Engineer: The target is a DUF3630 family protein from Gammaproteobacteria: MSYDANFDQTRLDQLAEQYLADNQVEGEVFFLSDSDDNRLDHARWQFEETEHDSLKGSGFKMHLMELLDTLLVYRAEHGKPNASQGVVKVCGRDLAIEWLPRGKFEELRNA

The starting nanobody is: EVQLVESGGGLVQPGRSLTLSCAASGFANNLYDGGWYRQAPGKQRELVAAIDDDGHDYIDSVRGRFTISRDNAKNSIYLQMNSLRPEDTALYYCARFQYNQRSNEIRTYWGQGTQVTVSS

Predicted starting complex, target first:
């Protein structure tokens, strides 16, 4: 299958439309696959405490965790660089993904 | 290490029921959040049902027909699937989540999947 450069953002936009319409939150979700199977292993939700409360019961967390697993597998299957970790930046109803070099997640966990 | 064992899939006729089970080894605490996901051939994987401390969630196409439940003593989650339709045919995956509230880190575990086929 050919690589779709819009694969990640199209799905993030759909998720935001469905689950963030009434939420105005800001924060970052760092994610990592640290095994050879390219599956999501860790995510760290860096939000203010009140922002975490705003996300409770919305379904956003569970759907984003599934999407991150899908994005990891897709990127690795197409041989793209920086395919084991990244960050999703949440700003209101906007989601943006940045794929990170190996080791960056561990740096952020230890900071 | 945590391992997920899925069971309960099979071939059934439309209108029948199945119960999927997902047993997790290695959980000692009440960190039992989880969900069921499915993937039909040629389609994206989708969340079907999720359970956490705040409640249950379902996609619209299964609401009223499927029920997710949790048995903390057995470290298991279940998906009761009633009134099955051909469009429910998919590989069903269990996922389990360990949440660290202090760090807001979620560790995830994924099953290999169990096939559900709904056909006459």

Every structure and outcome here comes from computational prediction rather than measurement.

The first round is Tyr99→Ile, numbering sequentially along each chain. In the binder's CDR3 loop, Tyr99 has no lasting contact with the target. Would this mutation be a step backward?

Analyst: No, the prediction is more like standing still. Isoleucine finds no stable partner either, so this side chain probably contributes little.

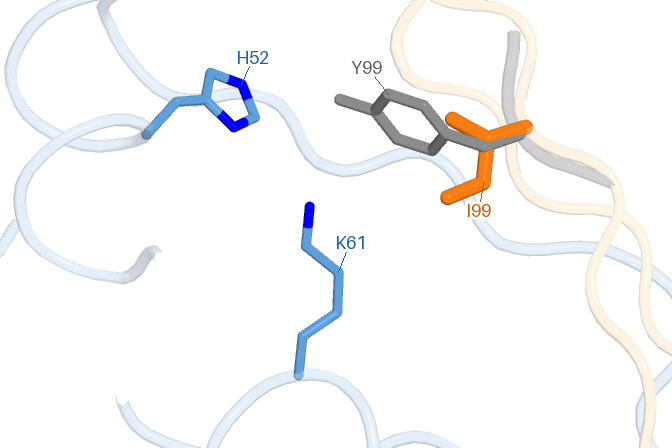
Tyr99→Ile is shown with target His52 and Lys61, the old side chain in gray, the new one in orange and target residues in blue. Dashes in these pictures mark polar contacts in a single prediction; a bond that most other predictions lack is treated as absent in the text.

Engineer: Ala50 in CDR2 rests against target Met62. True or false: Ala50→Leu would favor binding.

Analyst: False; it is predicted to disfavor binding severely. No reliable bound arrangement emerges, so I can only infer that leucine is too bulky for the space beside Met62.

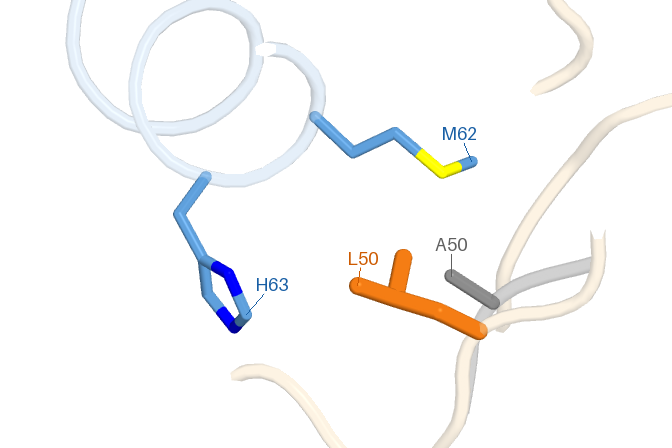
Ala50→Leu is shown with target Met62 and His63.

Engineer: Asn104 in CDR3 forms a backbone-to-backbone hydrogen bond with target Trp45. How does Asn104→Arg change affinity?

Analyst: It probably leaves it unchanged, as modelled. Arginine keeps that bond and adds a salt bridge to target Glu49, while binder Glu105 meets target Phe105. The new charge pair may barely repay the cost of displacing water.

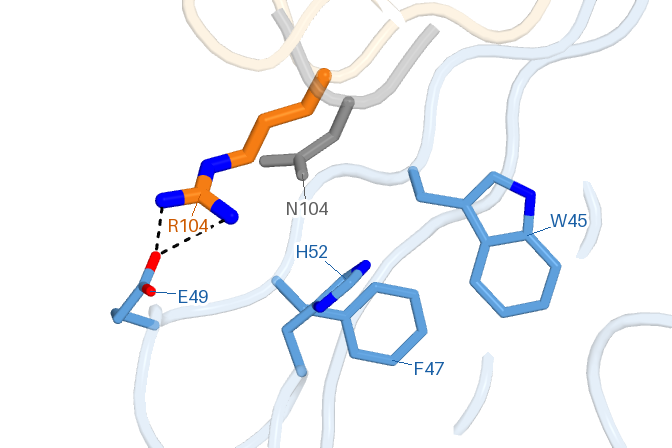
Asn104→Arg is shown with target Trp45, Phe47, Glu49 and His52.

Engineer: Phe97 in CDR3 lies against Met62 and Met65 on a target helix. Judge Phe97→Ala: does binding drop?

Analyst: Yes, predicted binding drops steeply, leaving no trustworthy picture of the complex. A methyl group presumably cannot cover the greasy methionines as the ring does.

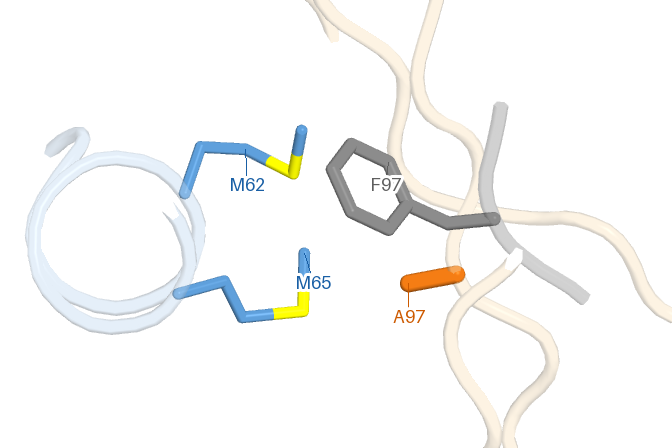
Phe97→Ala is shown with target Met62 and Met65.

Engineer: Phe97→Ile trades the ring on those methionines for a branched hydrophobic group. Could it weaken the interaction?

Analyst: Yes, it is expected to weaken it greatly, again with no dependable placement of the binder. Hydrophobicity alone seems insufficient; methionines often pack well against a broad aromatic face.

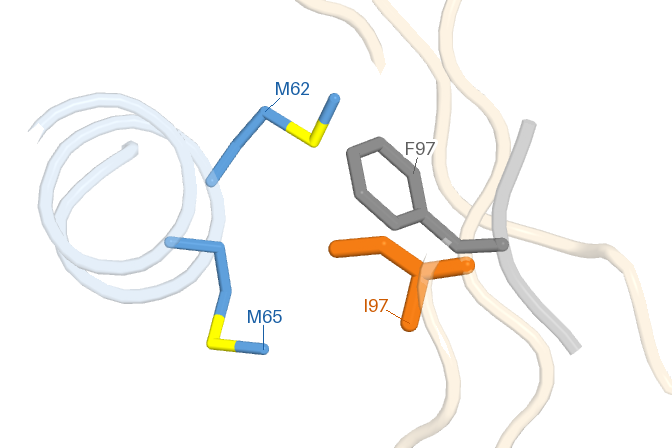
Phe97→Ile is shown with target Met62 and Met65.

Engineer: Ser103 in CDR3 only grazes target Arg44. Where does Ser103→Asp land relative to the best design so far, still the starting one?

Analyst: On par, by prediction. Binder Glu105 picks up target Phe105, but aspartate stays at the fringe of Arg44, probably too loosely engaged for their opposite charges to help.

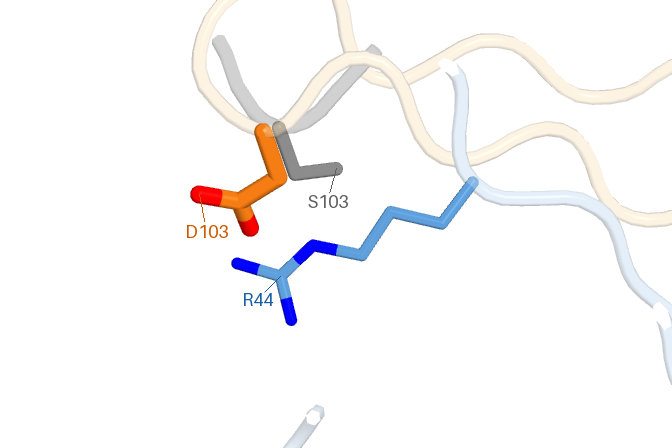
Ser103→Asp is shown with target Arg44.

Engineer: Asp57 in CDR2 has no consistent partner on the target. Would Asp57→Tyr be a step backward?

Analyst: No, a predicted step forward, and it is carried on. Tyrosine hydrogen-bonds to target Tyr19 and lies over target loop residues Ser58 and Gly59; binder Glu105 also gains target Phe105. The benefit could come from these contacts or from removing a poorly placed charge.

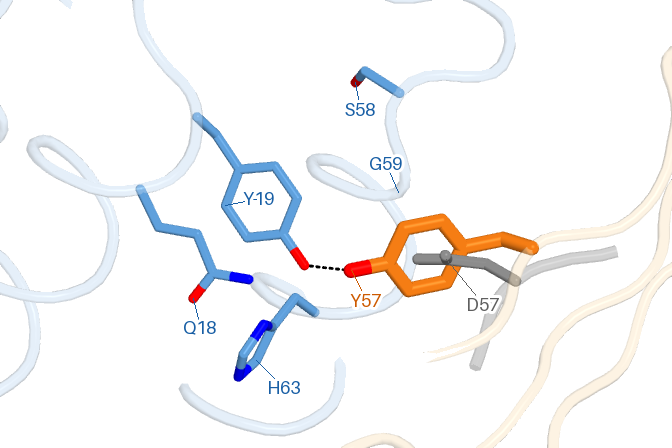
Asp57→Tyr is shown with target Gln18, Tyr19, Ser58, Gly59 and His63.

Engineer: Arg107 in CDR3 leans on target His42. True or false: added to the Tyr57 design, Arg107→Lys would favor binding.

Analyst: False; predicted binding is essentially unaffected, so arginine stays. Lysine also reaches His42, and one long, positive side chain apparently substitutes for the other.

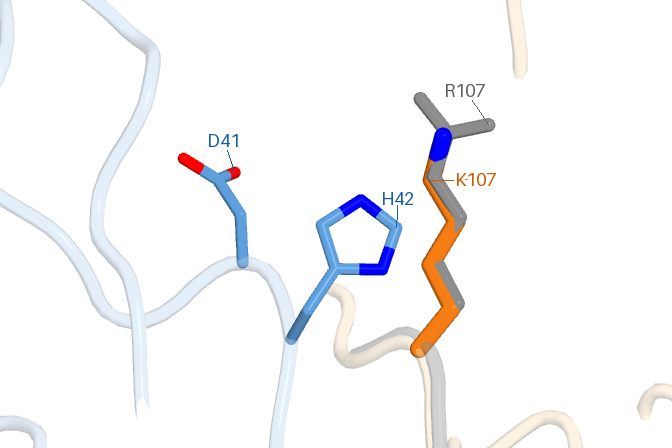
Arg107→Lys is shown with target Asp41 and His42.

Engineer: Thr108 in CDR3 touches target Leu40, hydrogen-bonds to the backbones of Leu40 and Asp41, and pairs its own backbone with Asp41. Could Thr108→Ile weaken the interaction?

Analyst: Unlikely; it is computed to strengthen it, and joins Tyr57 in the best design so far. Isoleucine gives up the hydroxyl's bonds but keeps the backbone pairing and nestles among target Leu40, His42 and Met65. That largely nonpolar patch plausibly prefers a hydrocarbon. Binder Arg107 also gains a salt bridge to target Asp41 and a hydrogen bond to its backbone.

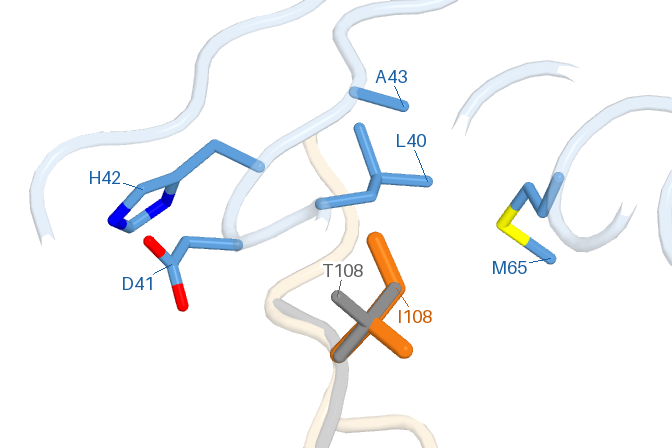
Thr108→Ile is shown with target Leu40, Asp41, His42, Ala43 and Met65.

Engineer: The backbone of binder Ser103 now hydrogen-bonds to target Arg44. Judge Ser103→Thr: does binding drop?

Analyst: No, modelled binding holds steady, and serine remains. Threonine makes the same bond, which needs no particular side chain. Binder Asn104 stops packing against target His52, at no evident cost.

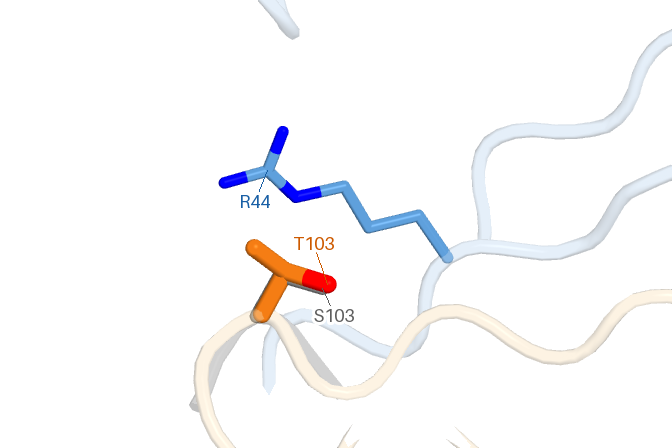
Ser103→Thr is shown with target Arg44.

Engineer: Binder Tyr57 bonds to target Tyr19 and covers Ser58 and Gly59. How does Tyr57→Leu change affinity?

Analyst: Predicted affinity stays about the same. Yet leucine merely brushes target Gly57 and Gly59, and binder Trp110 loses its packing against target Leu40. This suggests that the earlier gain owes more to removing aspartate than to tyrosine's particular contacts.

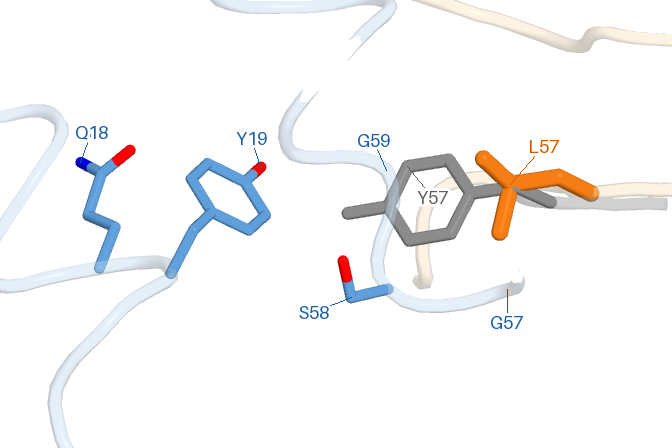
Tyr57→Leu is shown with target Gln18, Tyr19, Gly57, Ser58 and Gly59.

Engineer: Tyr57→Phe removes just the hydroxyl that bonds to target Tyr19. Where does it land relative to the best design so far?

Analyst: On par in the predictions, so tyrosine is retained. Phenylalanine sits against target Tyr19, Ser58 and Gly59, while binder Trp110 again loses its Leu40 packing. The hydrogen bond looks dispensable.

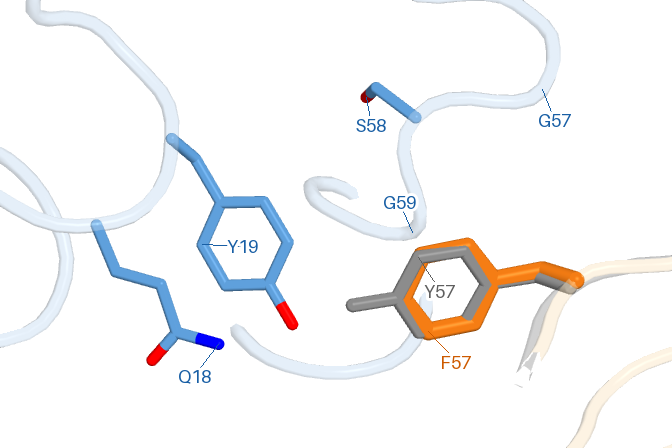
Tyr57→Phe is shown with target Gln18, Tyr19, Gly57, Ser58 and Gly59.

Engineer: Binder Arg107 now touches target Asp41 and His42, holding Asp41 by a salt bridge and a hydrogen bond. Would Arg107→His be a step backward?

Analyst: Yes, predicted binding worsens. Histidine touches both residues but makes neither polar link, and binder Trp110 loses target Glu66. Being shorter and mostly neutral, histidine is probably a poorer partner for aspartate.

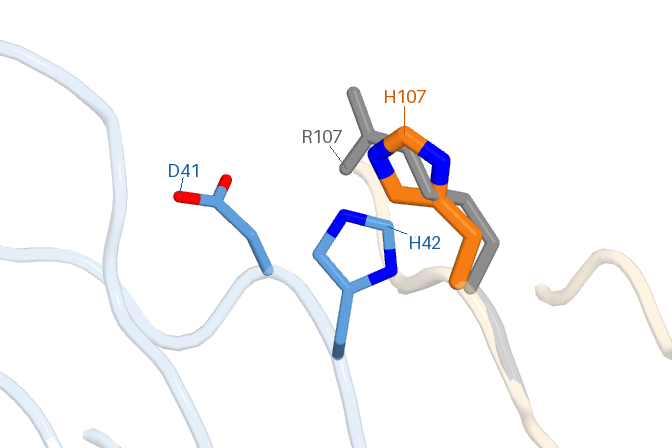
Arg107→His is shown with target Asp41 and His42.

Engineer: Ile106 in CDR3 pairs its backbone with target Ala43 and presses against target Trp45 and Met65. True or false: Ile106→Arg would favor binding.

Analyst: False; it is expected to disfavor binding. Arginine keeps the backbone bond and Met65 but loses Trp45. Binder Trp110 also loses packing against target Leu40, Met65 and Glu66, although binder Tyr57 gains target His63. A charge likely suits this hydrophobic spot poorly.

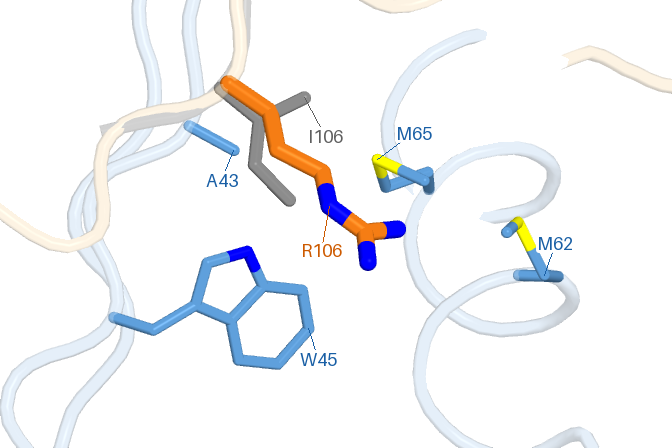
Ile106→Arg is shown with target Ala43, Trp45, Met62 and Met65.

Engineer: Arg107→Met puts a long, neutral side chain where arginine engages target Asp41 and His42. Could it weaken the interaction?

Analyst: Yes, the prediction is that it does. Methionine retains only His42. Binder Tyr57 gains target His63, but binder Asn104 and Trp110 lose packing against target Trp45 and Met65, respectively. With lysine tolerated earlier and histidine disfavored, positive charge seems to be what counts.

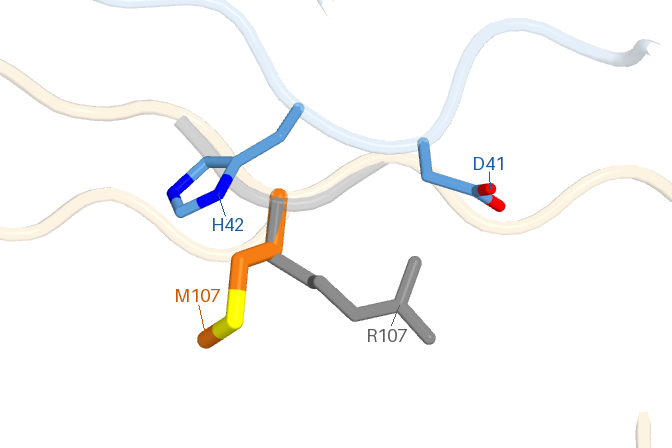
Arg107→Met is shown with target Asp41 and His42.

Engineer: Phe97→Trp enlarges the ring lying on target Met62 and Met65. Judge this variant: does binding drop?

Analyst: No, computed binding holds steady, and phenylalanine stays. Tryptophan covers both methionines, supporting the idea that this position needs an aromatic ring. Other shifts may cancel out: binder Tyr57 gains target Met62 and His63, while binder Leu47, Glu105 and Ile108 lose target Met62, Phe105 and His42, respectively.

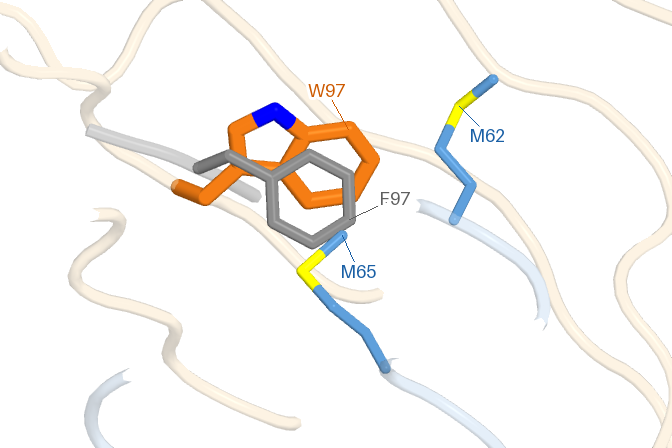
Phe97→Trp is shown with target Met62 and Met65.

Engineer: Binder Ile106 still contacts target Trp45 and Met65, with its backbone bonded to Ala43. How does Ile106→Tyr change affinity?

Analyst: It probably raises it, according to the prediction, and the mutation is kept. Tyrosine preserves those contacts and extends to target Lys61, while binder Trp110 gains a hydrogen bond to target Del69, or rather Asp69. The larger ring likely fills the space between the target's strand and helix more completely.

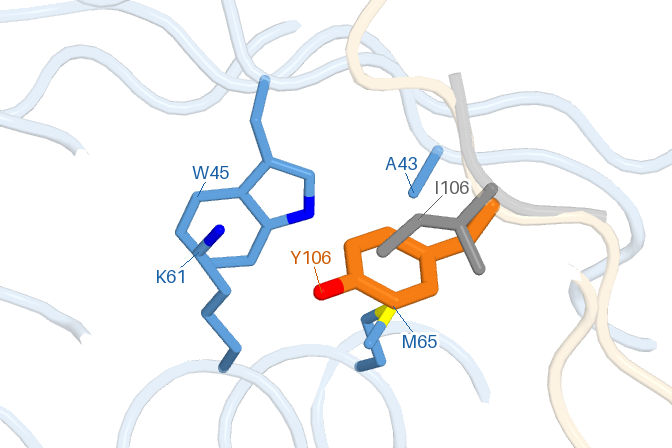
Ile106→Tyr is shown with target Ala43, Trp45, Lys61 and Met65.

Engineer: Tyr106→Val shortens the side chain that spans target Trp45, Lys61 and Met65. Where does it land relative to the best design so far?

Analyst: Below it, as modelled. Valine keeps the backbone bond and touches target Ala43, but seems too short to reach tyrosine's other partners. Binder Tyr57 also trades target Tyr19 for His63, and binder Asn104 loses packing against target His52.

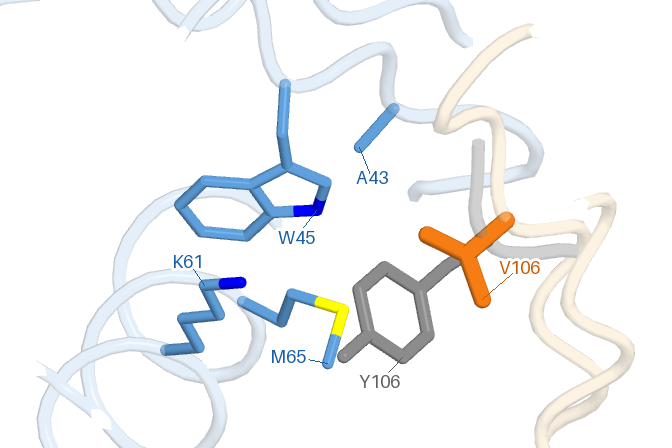
Tyr106→Val is shown with target Ala43, Trp45, Lys61 and Met65.

Engineer: Which design ranks highest overall?

Analyst: Asp57→Tyr + Thr108→Ile + Ile106→Tyr, predicted to bind far better than the start, with a confidently modelled interface. Its sequence is: EVQLVESGGGLVQPGRSLTLSCAASGFANNLYDGGWYRQAPGKQRELVAAIDDDGHYYIDSVRGRFTISRDNAKNSIYLQMNSLRPEDTALYYCARFQYNQRSNEYRIYWGQGTQVTVSS

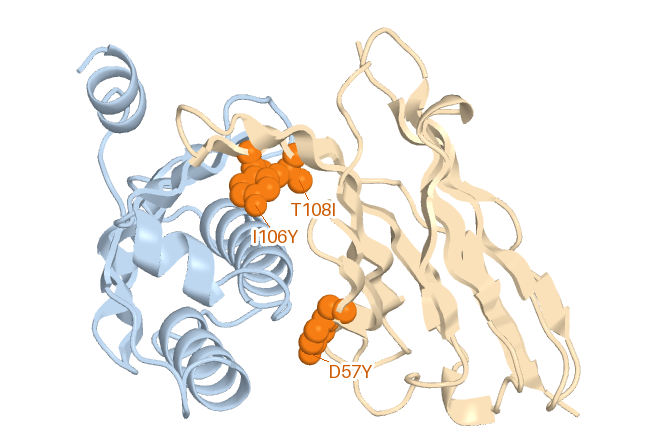
The whole final complex is shown with the target in pale blue, the binder in pale orange and the side chains that differ from the start as orange spheres.

Engineer: What does this target want from a binder?

Analyst: The predictions favor a CDR3 whose backbone at 104, 106 and 108 pairs with the target strand from Asp41 to Trp45, while its side chains cover the neighboring hydrophobic surface. That means phenylalanine or tryptophan at binder position 97, tyrosine at 106, isoleucine at 108, and a positive charge at 107 beside target Asp41. In CDR2, they favor a small residue at 50 and an uncharged, fairly hydrophobic one at 57.

The binder's framework also takes part, with Tyr37, Leu47 and Trp110 against the target helix and Arg45 salt-bridging target Glu66 and Asp69, though no round tests these residues. Binder positions 99, 103 and 104 tolerate the mutations tried.

The predictions argue against extra bulk at 50, aspartate at 57, losing the ring at 97, a short or charged side chain at 106, and removing the charge at 107.